Biochemist: The target here is a Gfo/Idh/MocA family oxidoreductase from Flavobacteriaceae, and the binder is an 84-residue minibinder. These are the two starting chains.
Target: MKTIKWGIIGLGKIANKFAQDIQVVDNCQLYAVASRHQEKANSFAKLHNATKAYGNYEDLITDPNIDAVYIATPHSFHKEYSILCLNHKKAVLCEKP
Starting binder: QKKPKKKLSSRGRKISLMAEKIQEIKETGKYPSDKDYEKAQKEISKLGGYVDPYDPNAKEEKSPKKYEKAEKLYEKFQKKYYNQ

A model of the two together, with the target as the first chain:
């Protein structure tokens, strides 16, 4: 039985709701979080017990341990980050604004 | 399994359903093929407004309708393979 490892890119209010919701989902782990600012990613990871904190989105999306990515960035970047996730064969869940 | 699944929020249910599909794919080895990924990327790129995420000089697309169409194509791909 394998744990599905999730990453979050974009660490705003909606990302906090996702990080809370995933805590009670069986066989899912909030593995990594990313922000444009390393300090914000570190704080978010500590708050939600994520294993990894990245200061850029590309490092998260290229992490081979991650199965799925929650995209909580501003709407105008959803297409770019979804394509990047597809290029690295990640499942994608986008939050609609 | 004794954990109640009905306590999940709407977002939690989406996470759970997607995780179940990913586990099935991992167990059976029936991943989307490289061609399936390439086809999805090409279809979305045809809509214009695609920004190369590796280009530091890339400019943000300002056409909301093109972004909306691209998101729907991604949703179709995700639904087909990840039941989202």
């Amino acid at each position: 039985m394998k744990t599905i490892k999730w990453g979050i890119i974009g660490l705003g209010k909606i990302a906090n709701k996702f990080a809370q919701d995933i805590q009670v989902v069986d066989n899912c782990q909030l593995y990594a979080v990313a922000s444009r600012h390393q300090e914000k990613a570190n704080s978010f990871a500590k708050l939600h017990n994520a294993t990894k904190a990245y200061g850029n989105y590309e490092d998260l999306i290229t992490d081979p341990n991650i199965d799925a990515v929650y995209i909580a960035t501003p709407h105008s970047f959803h297409k770019e980050y979804s394509i990047l996730c597809l290029n690295h064969k990640k499942a994608v869940l986008c939050e609609k604004p | 399994q004794k954990k109640p699944k009905k306590k999940l929020s709407s977002r939690g249910r989406k996470i759970s359903l997607m995780a179940e599909k990913i586990q099935e794919i991992k167990e059976t080895g029936k991943y989307p093929s490289d061609k399936d990924y390439e086809k999805a990327q090409k279809e979305i790129s045809k809509l214009g407004g695609y920004v190369d995420p590796y280009d530091p000089n890339a400019k943000e697309e300002k056409s909301p309708k093109k972004y909306e169409k691209a998101e729907k194509l991604y949703e179709k791909f995700q639904k087909k393979y990840y039941n989202q």
How does the starting design sit?

Structural biologist: Bear in mind that every structure and every ranking here is computed by a prediction model; nothing has been measured in an assay. In the model, binder helix 1 lies along a greasy patch of the target, with I15 reaching W6, F18, I22, V25 and C28, and M18 meeting W6, A91 and V92. Helices 2 and 3 cover the target helix that carries K79, S82, I83 and L86. Charged pairs sit around the rim: binder R11 with target D21 and E95, K26 with D67, and D34 with K89. This design is our first reference.

Biochemist: Start with Y74R. Y74 is on binder helix 3, its ring against target S82 and L86. Is the swap predicted to render the binder less effective at binding the target?

Structural biologist: No; the mutant is predicted to be about equally effective, so the reference stays. R74 still touches S82 but exchanges L86 for C94, and nearby E71 loses its hydrogen bond to H75. Arginine's long chain can probably make up for the lost ring contact at this edge.

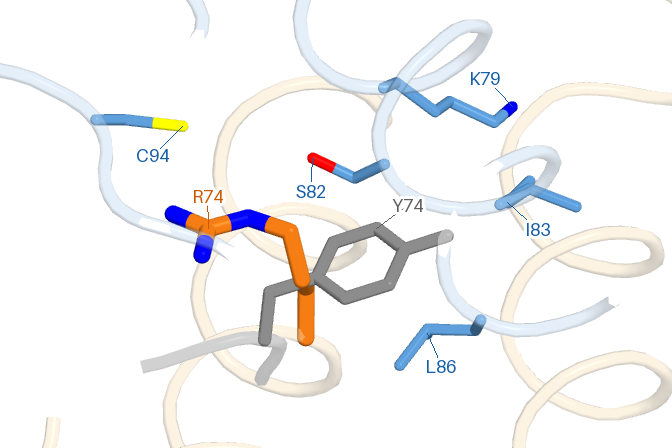
Close-up of Y74R with target residues K79, S82, I83, L86 and C94; the old side chain is gray, the new one orange and the target blue. Dashes in these pictures mark polar contacts in a single prediction; the description keeps to bonds found in a majority of the models.

Biochemist: Next, Q23Y+Y82K. On helix 1, the side chain of binder Q23 hydrogen-bonds to the backbone of target K2 and rests on I4. On helix 3, Y82 lies against A91. Is the pair tolerated without loss of predicted affinity?

Structural biologist: No, predicted affinity is lost, and the reference stays. The model doesn't settle on one arrangement, so there are no new contacts to read. The pair removes an amide that was hydrogen-bonding and an aromatic ring that sat on a nonpolar residue. Either loss could matter, and this mutant can't separate them.

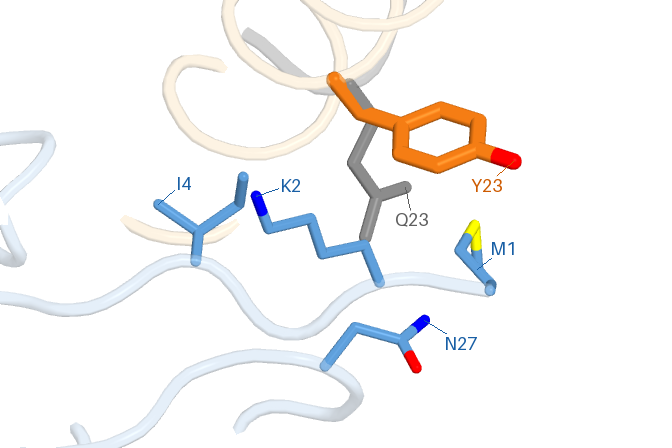
Close-up of Q23Y, with target residues M1, K2, I4 and N27.

Biochemist: Now A19I, in the middle of helix 1, where the small alanine touches target I4. In what direction, if any, would the swap move predicted binding?

Structural biologist: Downward, so alanine stays in the reference. Again the model gives no dependable placement for the new side chain. Isoleucine is just as nonpolar, so the likely problem is size: there may be little spare room at this spot.

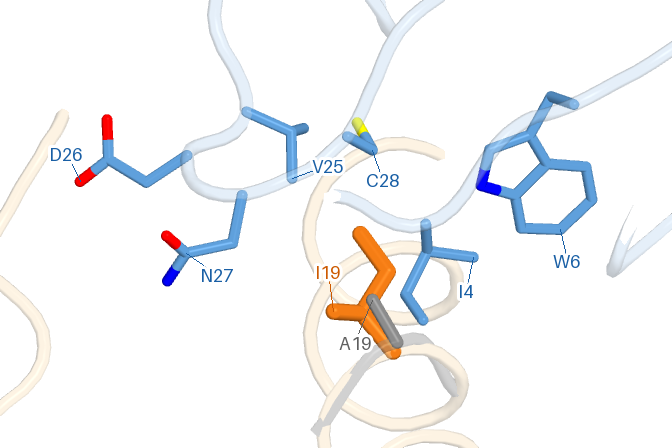
Close-up of A19I, with target residues I4, W6, V25, D26, N27 and C28.

Biochemist: One turn further along helix 1 is I22, which touches I4 and A91. Is the I22F mutant predicted to bind the target less well than the reference?

Structural biologist: Yes, less well, and the reference is unchanged. The complex isn't predicted reliably enough to say where F22 goes. Both side chains are nonpolar, so I would suspect the bulk and flat shape of the phenylalanine ring, though only as an inference.

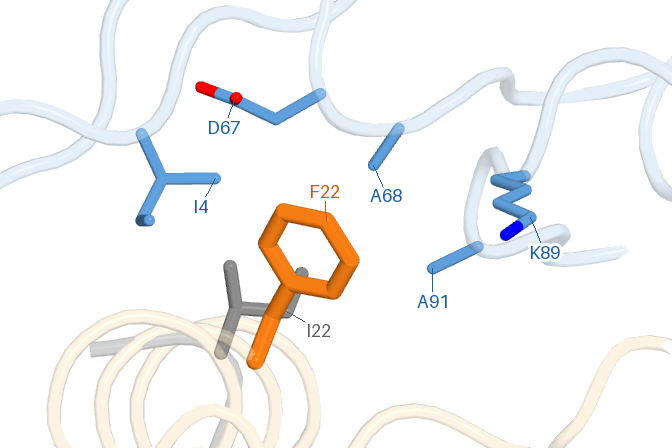
Close-up of I22F, with target residues I4, D67, A68, K89 and A91.

Biochemist: G12L+G49V replaces two glycines. G12, on helix 1, only grazes target D21 and V25. G49, on helix 2, hydrogen-bonds to K79 through its backbone. Does the pair render the binder less effective, by prediction?

Structural biologist: Yes, it is predicted to be less effective, and both glycines stay in the reference. No trustworthy interface comes out of the model. L12 would put a greasy side chain near the charged D21, which may not suit it, but the two swaps came together and neither can be blamed alone.

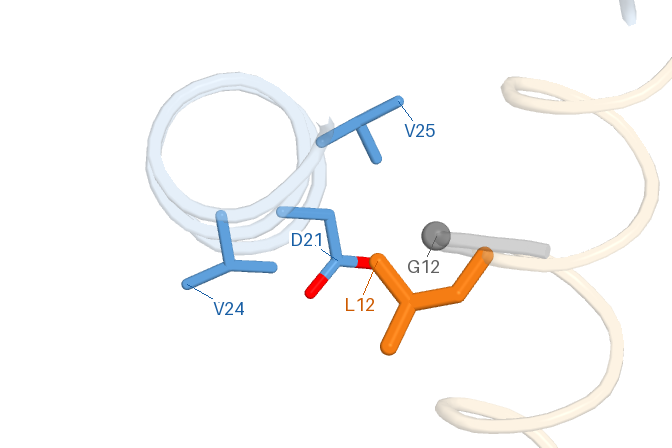
Close-up of G12L, with target residues D21, V24 and V25.

Biochemist: Then two tryptophans on helix 2, I44W+Y50W. I44 sits against K79 and I83, and Y50 against I83. Is the pair tolerated without loss of predicted affinity?

Structural biologist: Yes, tolerated, with predicted affinity about unchanged; the reference stays. W44 keeps I83 but drops K79, while W50 keeps I83 and adds E80. Elsewhere, the Y37 side chain gains a hydrogen bond to the backbone of L86, and E71 loses its bond to H75. The I83 surface seems able to accept large aromatic rings, but gains and losses roughly cancel.

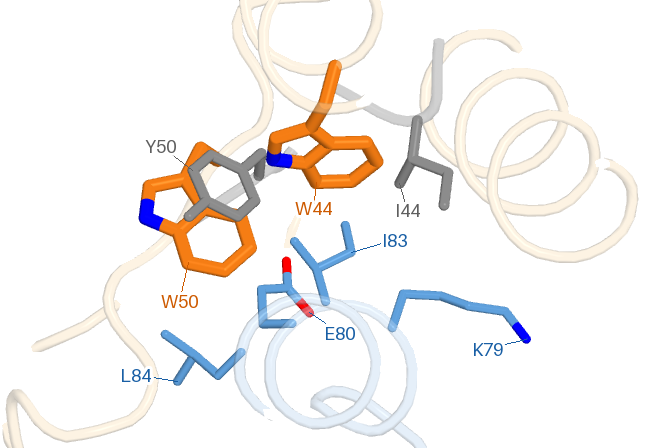
Close-up of I44W and Y50W, with target residues K79, E80, I83 and L84.

Biochemist: Y67W is on helix 3, where the tyrosine touches S76 and K79. In what direction, if any, would it move predicted binding?

Structural biologist: No clear direction; it stays about level, and the reference keeps Y67. W67 leaves S76 and K79 and rests on H75 instead. One aromatic contact replaces another at the edge of the interface, which probably explains the small effect.

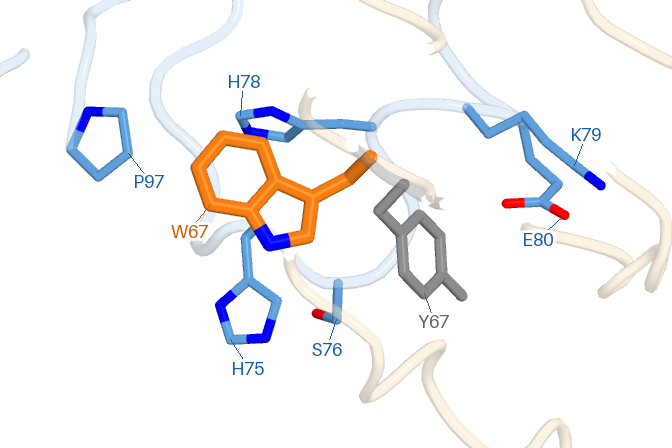
Close-up of Y67W, with target residues H75, S76, H78, K79, E80 and P97.

Biochemist: V51I+Q78R comes next. V51, late in helix 2, touches target E80. Q78, on helix 3, uses its side chain to hydrogen-bond to the backbone of V92. Is this mutant predicted to bind less well than the reference?

Structural biologist: Yes, less well, so neither swap is kept. The model can't place this interface firmly. V51I is a modest change in size, whereas Q78R replaces a neutral, hydrogen-bonding amide with a charged group. That makes Q78R the natural suspect, but nothing here isolates it.

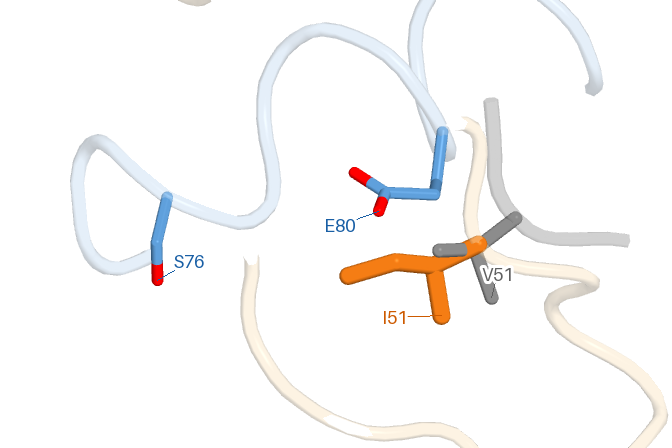
Close-up of V51I, with target residues S76 and E80.

Biochemist: R11Y+Y54L is another pair. R11 lies along F18 and D21 and forms salt bridges with D21 and E95. Y54, in a loop, just reaches L84. Does the pair make the binder less effective, as predicted?

Structural biologist: Yes, less effective in the prediction, and the reference stays. With no settled arrangement and two swaps at once, the contacts don't tell us which change is responsible, or why.

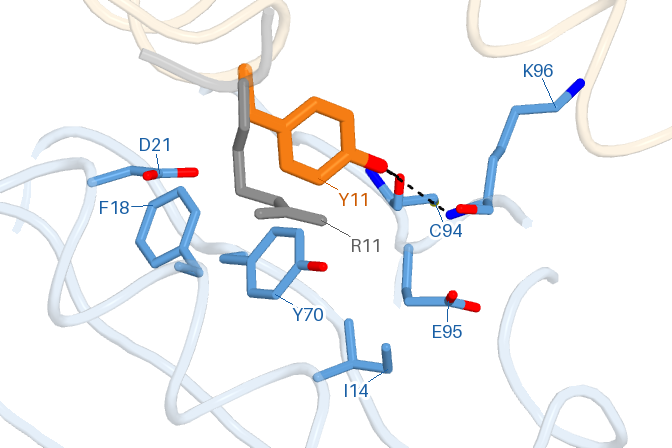
Close-up of R11Y, with target residues I14, F18, D21, Y70, C94, E95 and K96.

Biochemist: What about I15Y+S16F? I15 is the central greasy contact of helix 1, touching W6, F18, D21, I22, V25 and C28. S16 scarcely meets V25. Is the pair tolerated without loss of predicted affinity?

Structural biologist: Yes, tolerated, with predicted affinity about the same, and the reference is kept. Y15 touches F18, I22, L93 and E95, and also hydrogen-bonds to E95. F16 covers V25 and N27, with a backbone hydrogen bond to N27. K14 gains a salt bridge with E95. Against that, S9 loses its hydrogen bond to D21, and R11 leaves F18 and D21 and ends up near the like-charged K17. The new aromatic contacts probably offset those losses.

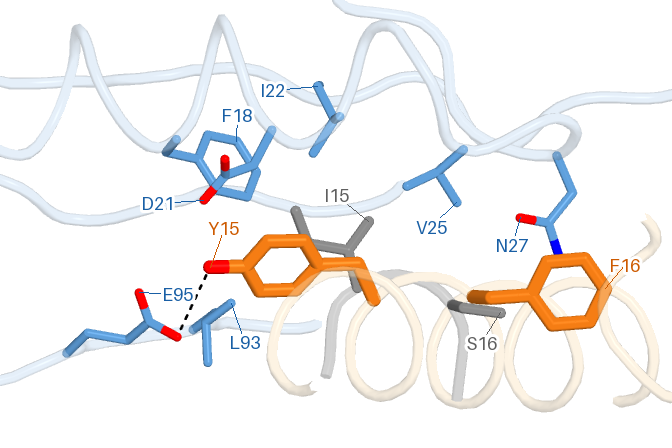
Close-up of I15Y and S16F, with target residues F18, D21, I22, V25, N27, L93 and E95.

Biochemist: Y50F removes just a hydroxyl from the tyrosine that touches I83. In what direction would that move predicted binding?

Structural biologist: Neither way, to any clear extent, and the reference keeps Y50. F50 still meets I83 and now touches E80 as well. The hydroxyl made no listed bond to the target, so its loss plausibly costs little.

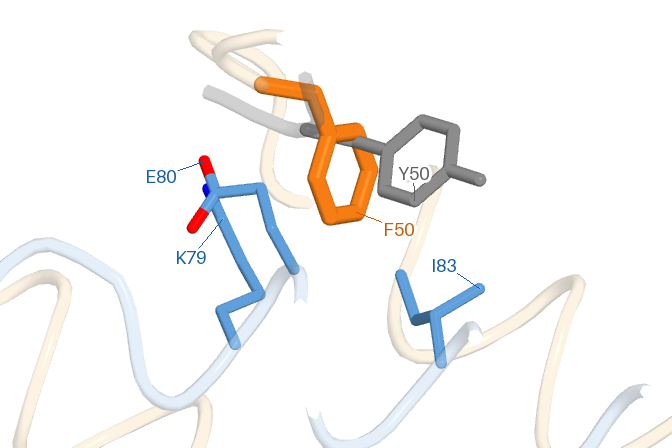
Close-up of Y50F, with target residues K79, E80 and I83.

Biochemist: K3L+G49R changes the N-terminal loop and helix 2. K3 has no lasting contact with the target, and G49 has its backbone hydrogen bond to K79. Is the mutant predicted to bind less well than the reference?

Structural biologist: No, it is predicted to bind better, so both swaps carry forward into a new reference. L3 rests on V24 and pairs with it backbone to backbone. Next to it, binder K2 touches V24 and D26, and its side chain hydrogen-bonds to the backbone of target Q23. R49 itself makes no lasting contact, and the G49, A70 and E71 contacts disappear. Leucine's nonpolar side chain suits V24, but the pair alone doesn't show how the credit divides.

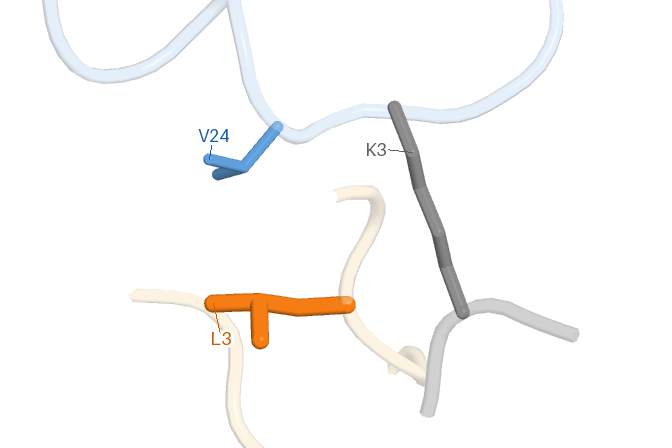
Close-up of K3L, the old binder laid onto the new pose, with target residue V24.

Biochemist: R11I is tried in that reference. The arginine lies along K17, F18 and D21 and still bridges to D21 and E95. Does removing its charge render the binder less effective, by prediction?

Structural biologist: No, more effective in the prediction, so I11 joins the reference. It gives up both salt bridges yet still touches K17, F18 and D21. K14 and M18 now reach L93, while I15 loses D21. A nonpolar side chain probably suits F18 well enough to outweigh the lost charge pairs.

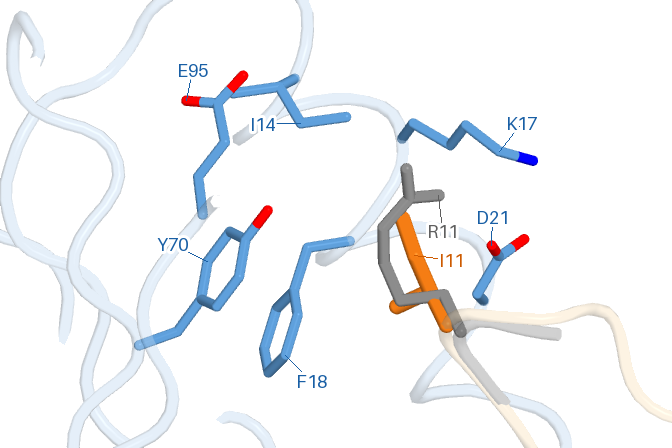
Close-up of R11I, with target residues I14, K17, F18, D21, Y70 and E95.

Biochemist: Back to position 19 with A19V, a smaller step up in size from the alanine on I4. Is it tolerated without loss of predicted affinity?

Structural biologist: No, predicted affinity is lost, and A19 stays. This time the contacts can be read, and V19 touches more: I4, W6, N27 and C28. K26 also gains I4, and Y74 gains S82, but I15 loses C28 and Q41 loses L86. Perhaps the added bulk crowds neighbors that already fit well. More contact isn't automatically better binding.

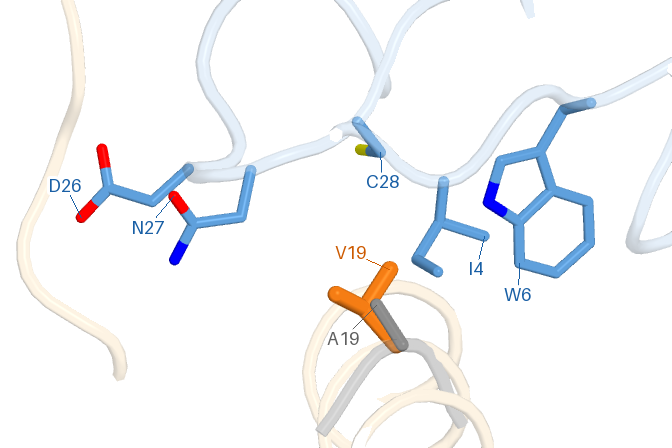
Close-up of A19V, with target residues I4, W6, D26, N27 and C28.

Biochemist: And A19V+Y54K, which adds a change at the loop tyrosine, now touching S76? Which way does predicted binding move?

Structural biologist: Downward again, and the reference is unchanged. V19 makes the same contacts as before, and I15 again loses C28. K54 leaves S76 and only skirts target E58. A19V is already predicted to be harmful alone, so K54 doesn't rescue it; its own effect remains unknown.

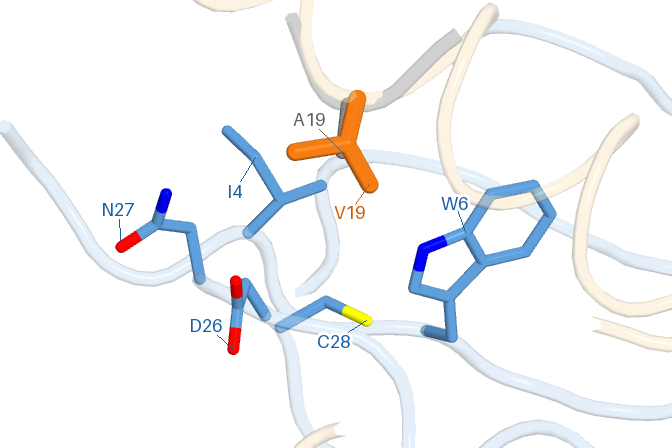
Close-up of A19V in the mutant that also carries Y54K, with target residues I4, W6, D26, N27 and C28.

Biochemist: E60D+Y81F alters two residues, one in a loop and one on helix 3, neither in lasting contact with the target. Is the mutant predicted to bind less well than the reference?

Structural biologist: No, it is predicted to bind better, and both swaps enter the reference. D60 and F81 don't make lasting target contacts either, so the interface doesn't explain the gain. Nor can we say which swap brings it.

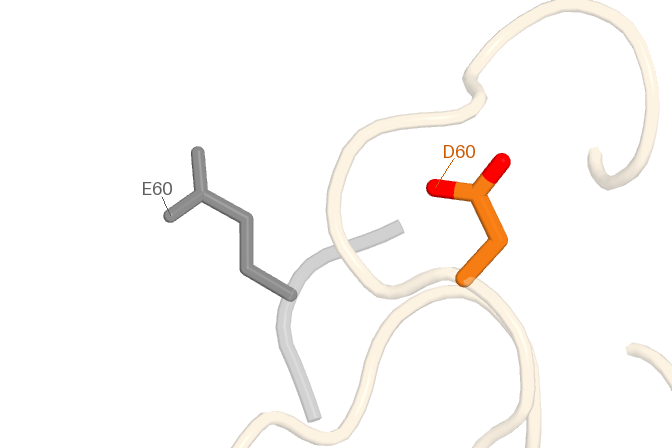
Close-up of E60D, the old binder laid onto the new pose, with no target residue close enough to be drawn.

Biochemist: Finally, R49G puts glycine back at position 49 of the current reference, where the arginine has no lasting target contact. Does it render the binder less effective, by prediction?

Structural biologist: Yes, far less effective, so R49 stays. The binder's pose shifts. G49 has no lasting contact either, but the N-terminal loop loses L3's backbone pairing and K2's contacts with V24 and the backbone of target Q23. R49 therefore appears to matter indirectly in this background, though the contacts don't show how.

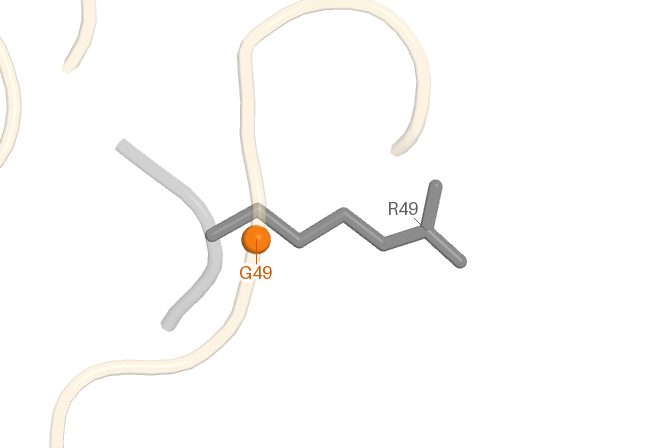
Close-up of R49G, the old binder laid onto the new pose, with no target residue close enough to be drawn.

Biochemist: So which design comes out on top?

Structural biologist: The reference with K3L, R11I, G49R, E60D and Y81F. It is predicted to be far better than the starting design, and its modelled interface is well defined.
Best design: QKLPKKKLSSIGRKISLMAEKIQEIKETGKYPSDKDYEKAQKEISKLGRYVDPYDPNAKDEKSPKKYEKAEKLYEKFQKKFYNQ

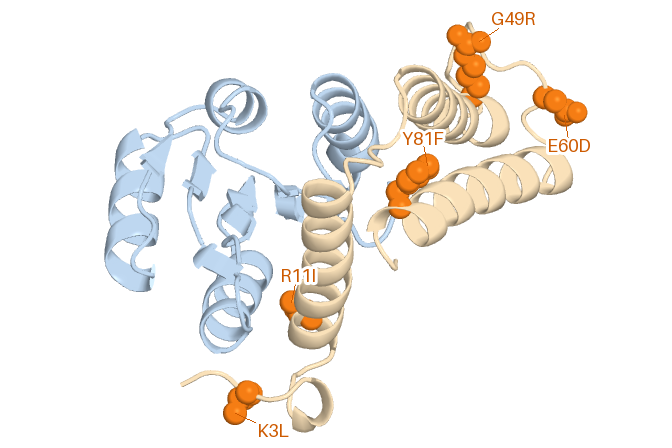
The whole final complex, target pale blue and binder pale orange, with the side chains that differ from the start as orange spheres.

Biochemist: What does this target want from a binder?

Structural biologist: The predictions favor a nonpolar face on helix 1. I11 meets F18, I15 fills the patch formed by W6, F18, I22, V25 and C28, and M18 covers W6, A91, V92 and L93. Position 19 should stay small, since both isoleucine and valine are predicted to hurt. I22 is better left alone than enlarged to phenylalanine.

On the N-terminal loop, a nonpolar residue at position 3 suits V24, with a lysine beside it to reach D26 and the backbone of Q23. That benefit came together with R49, which the model strongly prefers to glycine once the other changes are in place.

Around I83 and L86, helices 2 and 3 need nonpolar or aromatic side chains, and the choice looks flexible: positions 44, 50, 67 and 74 all accept substitutions with little predicted change. At the rim, K26 suits D67 and D34 suits K89, as opposite charges should. Q23 and Q78 are worth keeping for their hydrogen bonds to the target's backbone, though each was changed only alongside another residue, so that advice is tentative.

Avoid adding bulk where helix 1 already fits closely, and avoid judging a swap by its contacts alone. A19V touches more of the target and is predicted to be worse, R11I gives up salt bridges and is predicted to be better, and R49 matters without touching the target steadily.